HypA from Corynebacterium is a nickel metallochaperone involved in hydrogenase maturation. The site of interest spans its N-terminal tail and first helix, a hydrophobic patch on a second helix, and a strand near its C-terminus.

Target sequence: MVAVHEVALATQLAKIVARAADGRRVLVVRLQVGALRQVVPQTLQFAWRFVTKDTVLGGAELQVDWIDLTIRCPAGHESSSGDPFDRICPTCGQTGSTIRGDEFRVIDIDVDSP

The starting design is an 87-residue minibinder that pairs its first strand with that target strand and sets its helices around the target's N-terminal end.

Starting binder sequence: QRRRIRIPKAANRFAEVSIEDFVRENSIAELREAMYFVLEKNRGYLSERDERRLRRLIERGETKEEAKRVALLMDRIIRRAFRRANQ

Computed backbone of the complex, before any changes:
Amino acid sequence: MVAVHEVALATQLAKIVARAADGRRVLVVRLQVGALRQVVPQTLQFAWRFVTKDTVLGGAELQVDWIDLTIRCPAGHESSSGDPFDRICPTCGQTGSTIRGDEFRVIDIDVDSP
Amino acid sequence: QRRRIRIPKAANRFAEVSIEDFVRENSIAELREAMYFVLEKNRGYLSERDERRLRRLIERGETKEEAKRVALLMDRIIRRAFRRANQ
Repeated sequence: MVAVHEVALATQLAKIVARAADGRRVLVVRLQVGALRQVVPQTLQFAWRFVTKDTVLGGAELQVDWIDLTIRCPAGHESSSGDPFDRICPTCGQTGSTIRGDEFRVIDIDVDSP
Repeated sequence: QRRRIRIPKAANRFAEVSIEDFVRENSIAELREAMYFVLEKNRGYLSERDERRLRRLIERGETKEEAKRVALLMDRIIRRAFRRANQ
């Protein structure tokens, strides 16, 4: 499923990348995405290719570094879940706090410059 | 010559994404192309009636306000169709 939301997100991503590239050709974009963002990497990659195809960013590969949801309960137990809405500690039943899984940031880009 | 450029946190300013901001920041032609792309990527979920309706609305849209309404409707229809397919 690709929604207009993913296209809008890819458009913002392209602006950040283009500014950082400062006129250089971009080869690879490394994007960190947490599970709480509810973004499917393949869908975002489709949107990325669409948004960039007729721009200076055309052909740049979007690499997604996926970060699973990790919670920590008040007792200190850490657990990971595939369900972004399940914050219940499987050890003690207490509600945990998110310590990883809310990321959405460009780590770096690879460019080709003369 | 291949180089790696680290992107600082200050440059990672992703606004909360809204359809309204997307519509405001792009031309009608760009919005139409984006909506056609979304329509095509979801053809497997959509009925022929919904696909024809959305395509017609995309083609008729002449203002950004019309484009905003179509984009919001499109996302609603697609979400409903996706939920039905994954029941």

All structures here are computed, and each mutation's effect is inferred from a predicted interface rather than measured. Every trial mutates the best binder so far, called the parent.

## Trial 1: F37Y

Is F37Y, in the binder's second helix, harmful or helpful to the complex?

Result: Predicted to be harmful, so the parent stays. Binder F37 nestles among target V7, F46, A47 and F50. Tyrosine adds a hydrogen bond to the target's F46 backbone but gives up V7 and A47. The new bond apparently cannot make up for the lost hydrophobic packing.

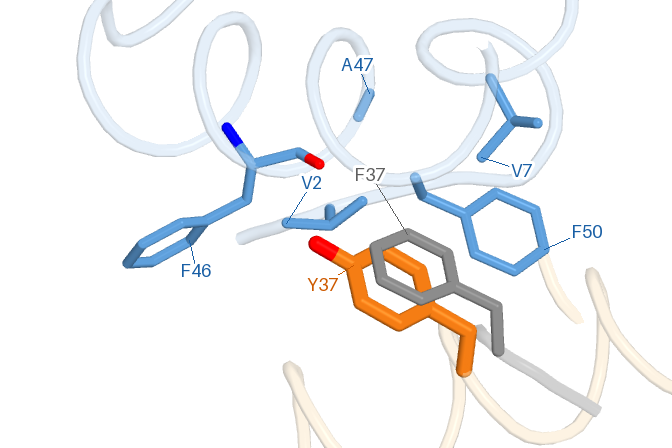
F37Y beside target V7, F46, A47 and F50, with the old side chain gray, the new one orange and target residues blue. Dashes in these pictures mark polar contacts in a single prediction; the description keeps to bonds found in a majority of the models.

## Trial 2: S18P

Is S18P, in the binder's first helix, predicted to strengthen or weaken binding?

Result: Predicted to strengthen it greatly, and this becomes the parent. Serine has no lasting contact, whereas proline lies against target H5, A8, L9 and Q12, taking over the first three from binder V17. Its rigid, nonpolar ring probably suits both the start of a helix and this target surface. Binder D21 also gains a salt bridge to target K15.

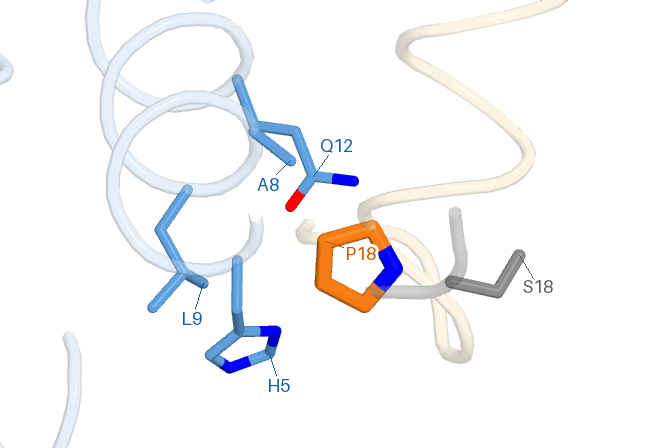
S18P with target H5, A8, L9 and Q12.

## Trial 3: P18K and I19L

Do P18K and I19L, neighbors in the binder's first helix, damage the interface?

Result: Yes, predicted binding suffers badly, and both are dropped. Lysine keeps none of proline's contacts, and leucine only grazes target V4, where isoleucine sits firmly. Losing the proline is a plausible cause, but this trial cannot separate the two mutations.

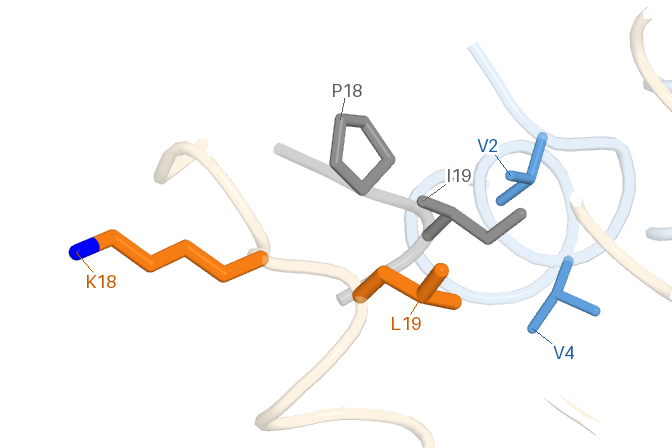
P18K and I19L near target V2 and V4, with the old binder overlaid on the new pose.

## Trial 4: R3K and E30R

Are R3K, in the binder's strand, and E30R, in its second helix, harmful or helpful?

Result: Predicted to be helpful, and both join the parent. Like arginine, binder K3 makes a backbone hydrogen bond with target V111 and sits near the similarly charged target R24. Binder R30 reaches target F50, while glutamate has no steady partner. Arginine can lie favorably against an aromatic ring, though neither mutation is tested alone.

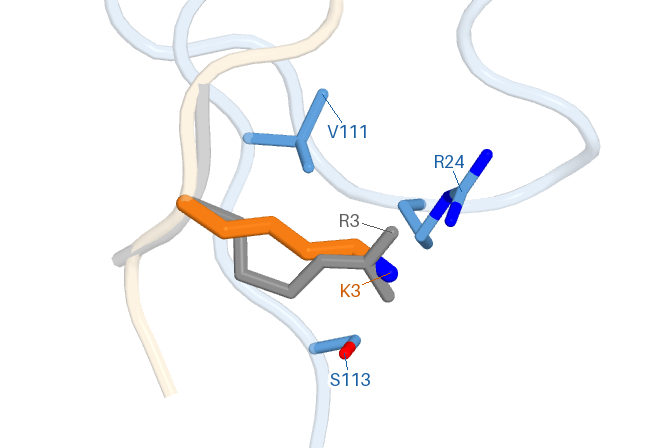
R3K with target R24, V111 and S113.

## Trial 5: F22M

Is F22M, in the binder's first helix, expected to strengthen or weaken binding?

Result: Neither; predicted binding stays about the same, and the parent is kept. Methionine retains phenylalanine's contacts with target V7, A8 and T11 but loses V4, which binder M74 now touches. A flexible hydrophobic side chain seems an adequate substitute for the ring.

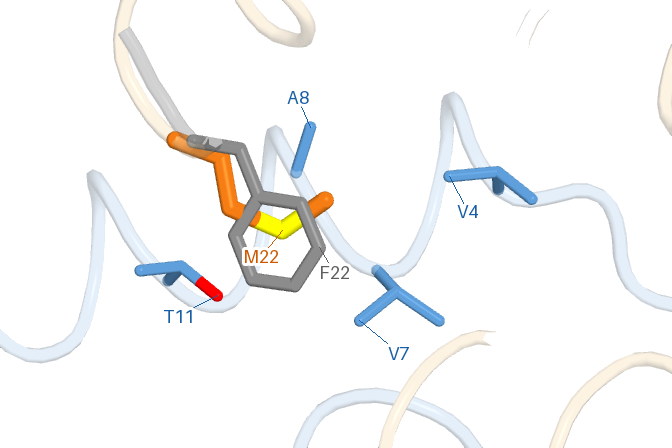
F22M with target V4, V7, A8 and T11.

## Trial 6: A34M and F37W

Do A34M and F37W, both in the binder's second helix, damage the interface?

Result: Yes, binding is predicted to suffer, so the pair is set aside. Binder M34 extends beyond alanine's partner, target F50, to V4 and V7. Binder W37 gains target V2 but loses A47, and binder F22 loses target V4. Crowding is possible, though the pair alone cannot show which mutation is responsible.

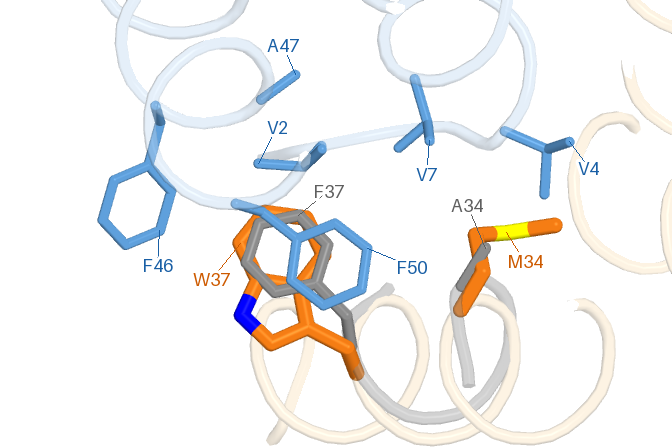
A34M and F37W among target V2, V4, V7, F46, A47 and F50.

## Trial 7: R13G and D75N

Do R13G, in a binder loop, and D75N, in its fourth helix, harm or help the complex?

Result: They are predicted to harm it severely, and neither is kept. Binder position 13 only brushes target I16 either way. Binder D75 rests on target A3 and V4 and hydrogen-bonds to the backbone of V4 and H5, while asparagine merely skims A3. A negative charge suits the exposed amides at the start of a helix, which may explain the loss, but glycine could also loosen the loop.

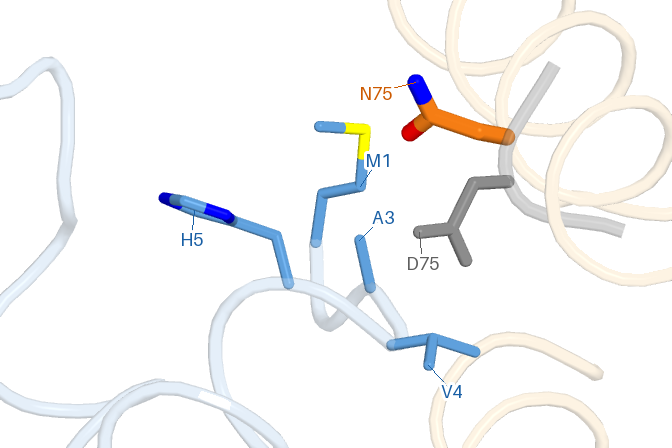
D75N with target M1, A3, V4 and H5.

## Trial 8: A34M

Is A34M alone predicted to strengthen or weaken binding?

Result: Predicted to weaken it, so alanine stays. Methionine again adds target V4 and V7 to the existing F50 contact, and binder F22 again loses target V4. The longer side chain seems to intrude on space that is already well filled.

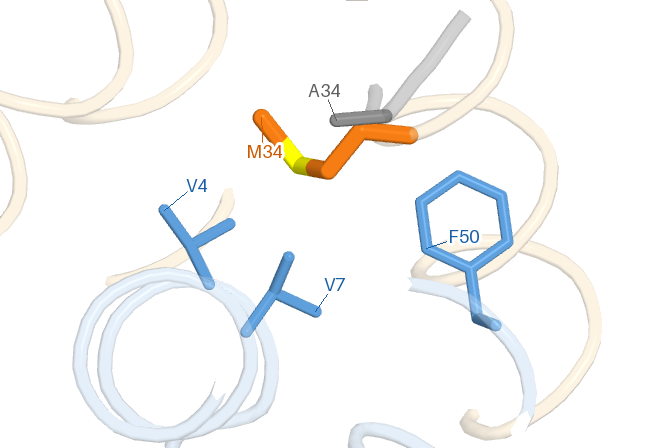
A34M with target V4, V7 and F50.

## Trial 9: F37W

Does F37W on its own damage the interface?

Result: No, predicted binding holds, and the parent is unchanged. Tryptophan keeps target V7, F46, A47 and F50 and adds V2, although binder A15 and P18 lose touch with target Q12. A larger aromatic ring appears acceptable, pointing to A34M as the main liability in trial 6.

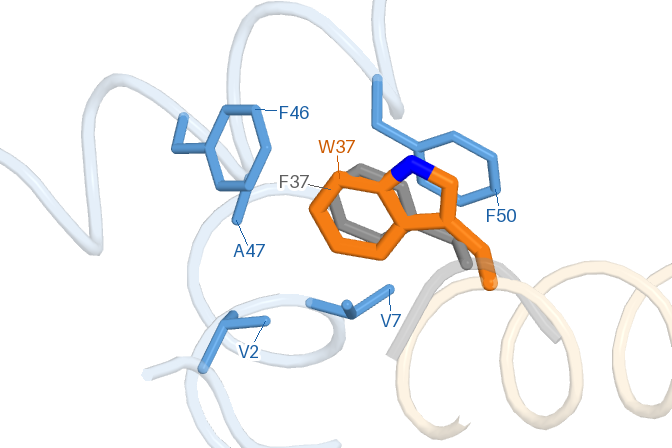
F37W with target V2, V7, F46, A47 and F50.

## Trial 10: Q1G

Is Q1G, at the tip of the binder's strand, harmful or helpful?

Result: Neither; the prediction is roughly neutral, and glutamine stays. Glycine loses a hydrogen bond to target D112 but preserves the backbone pairing with S113. That pairing needs no side chain, which probably explains the tolerance.

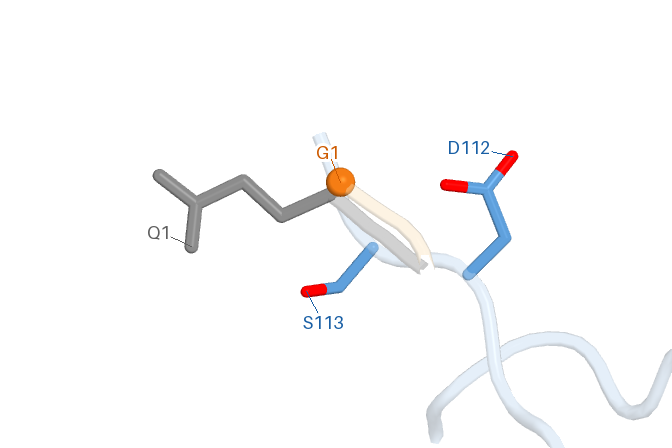
Q1G with target D112 and S113.

## Trial 11: A71L

Is A71L, in the binder's fourth helix, expected to strengthen or weaken binding?

Result: Predicted to weaken it sharply, so it is dropped. Both side chains touch target V4, but with leucine present, binder P18, F22 and R30 lose target H5, V4 and F50, respectively. The extra bulk likely wedges apart surfaces that alanine lets close.

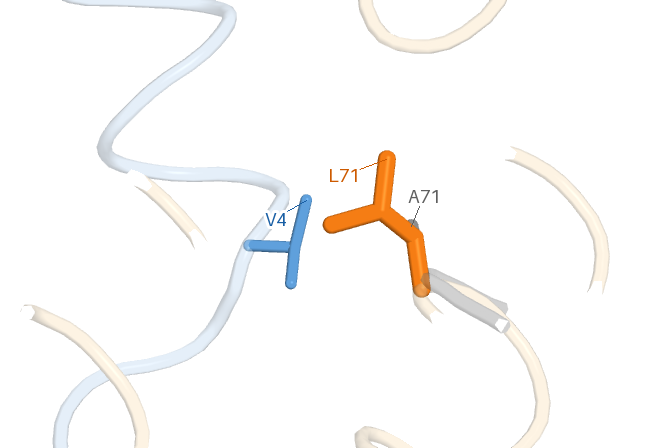
A71L beside target V4.

## Trial 12: R6L

Does R6L, in the binder's strand, damage the interface?

Result: No, binding is expected to hold, and the parent remains. Arginine and leucine both make only glancing contact with target I107 and D108. Despite that nearby acidic residue, the positive charge seems to contribute little.

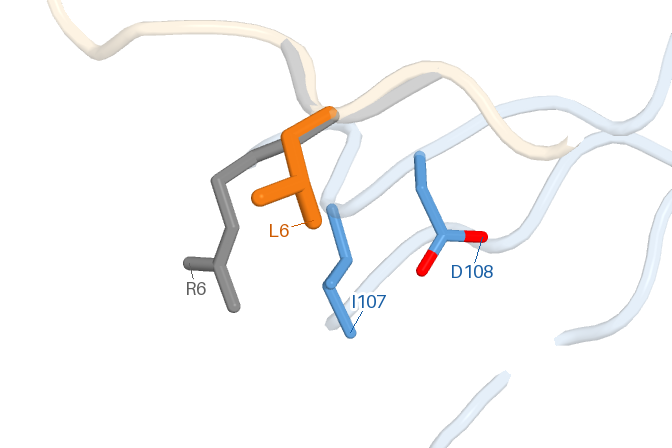
R6L with target I107 and D108.

## Trial 13: F37I

Is F37I harmful or helpful to the complex?

Result: Predicted to be harmful, so phenylalanine stays. Isoleucine holds on to target F46 and F50 but no longer reaches V7 or A47. Being hydrophobic is apparently not enough when the side chain is too short to span the patch.

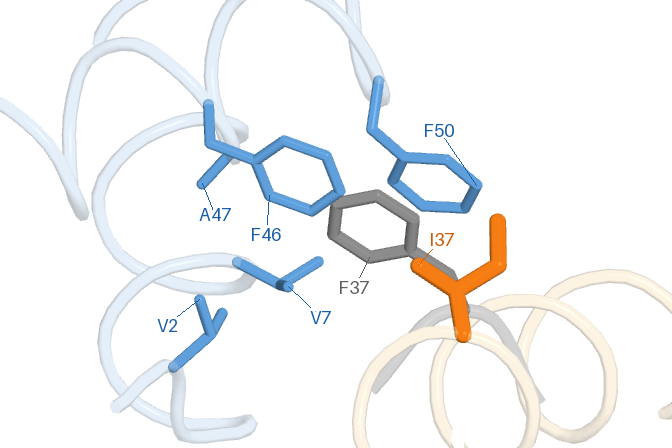
F37I with target V7, F46, A47 and F50.

## Trial 14: P18S

Is P18S, which restores the starting residue, predicted to strengthen or weaken binding?

Result: Predicted to weaken it, and proline is retained. Serine gives up the packing against target H5, A8, L9 and Q12, and binder V17 recovers only H5 and L9. This supports the idea that the ring itself matters.

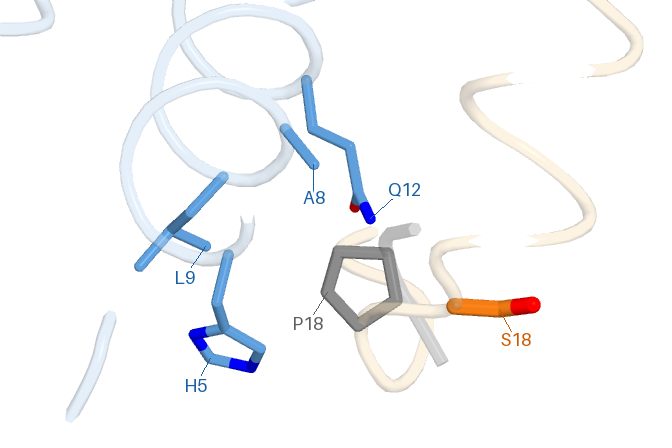
P18S with target H5, A8, L9 and Q12.

## Trial 15: E25T and K41Q

Do E25T and K41Q, in the binder's first and second helices, damage the interface?

Result: No, predicted binding holds, though neither is carried forward. Threonine replaces a salt bridge to target K15 with a hydrogen bond, while binder D21 forms its own bridge to that lysine. Binder Q41 keeps target V2 and adds F46. These gains may offset losses elsewhere, including binder R30's contact with target F50.

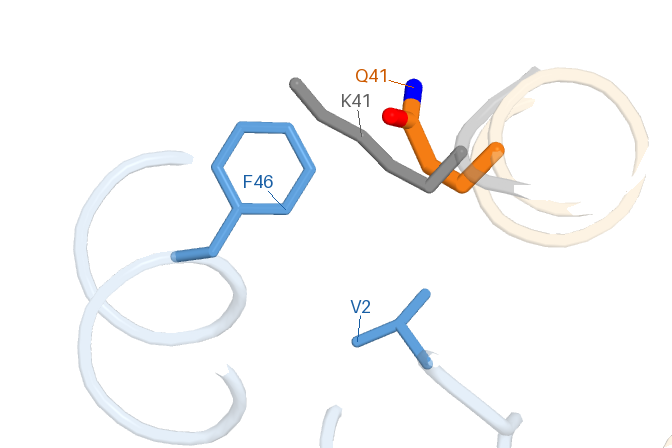
K41Q with target V2 and F46.

## Trial 16: F37Q

Does F37Q harm or help the complex?

Result: It is predicted to do great harm, so the parent stands. Glutamine touches only target F50, abandoning V7, F46 and A47. A polar amide is probably a poor match for this oily surface, and it covers less of it than any other residue tried here.

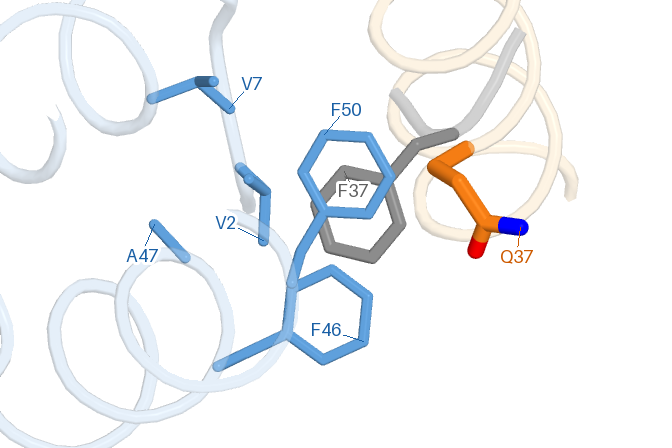
F37Q with target V7, F46, A47 and F50.

## What this target wants

The best design comes from trial 4 and carries S18P, R3K and E30R. It is predicted to bind far better than the starting design, with a confidently modelled interface.

Final binder sequence: QRKRIRIPKAANRFAEVPIEDFVRENSIARLREAMYFVLEKNRGYLSERDERRLRRLIERGETKEEAKRVALLMDRIIRRAFRRANQ

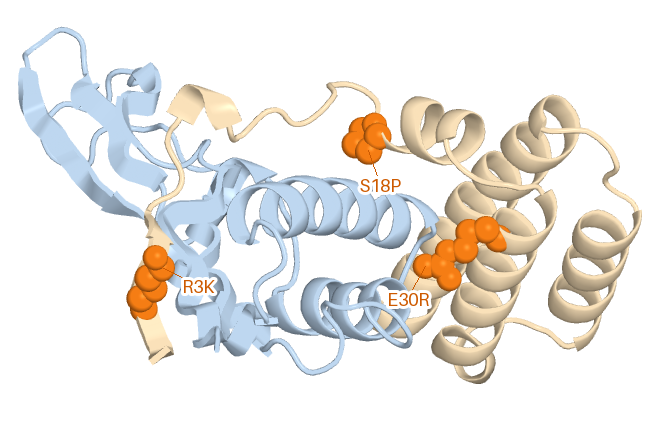
The final complex, with the target pale blue, the binder pale orange and side chains that differ from the start as orange spheres.

The predictions favor proline at binder position 18, against the target's first helix, and phenylalanine or tryptophan at 37, spanning target V7, F46, A47 and F50. They also favor keeping binder D75 against the backbone of target V4 and H5, and adopting K3 with R30 in the binder, although both lessons come from paired mutations.

The binder's strand pairs with the target through its backbone and tolerates the changes tried at positions 1 and 6. Binder position 22 accepts methionine, and 25 and 41 together accept neutral polar residues. Binder I7, N12 and F14 also line the modelled interface, but remain untested.

The predictions argue against serine at binder position 18, tyrosine, isoleucine or especially glutamine at 37, and added bulk at 34 or 71. At those last two positions, close to target V4, they favor a small alanine.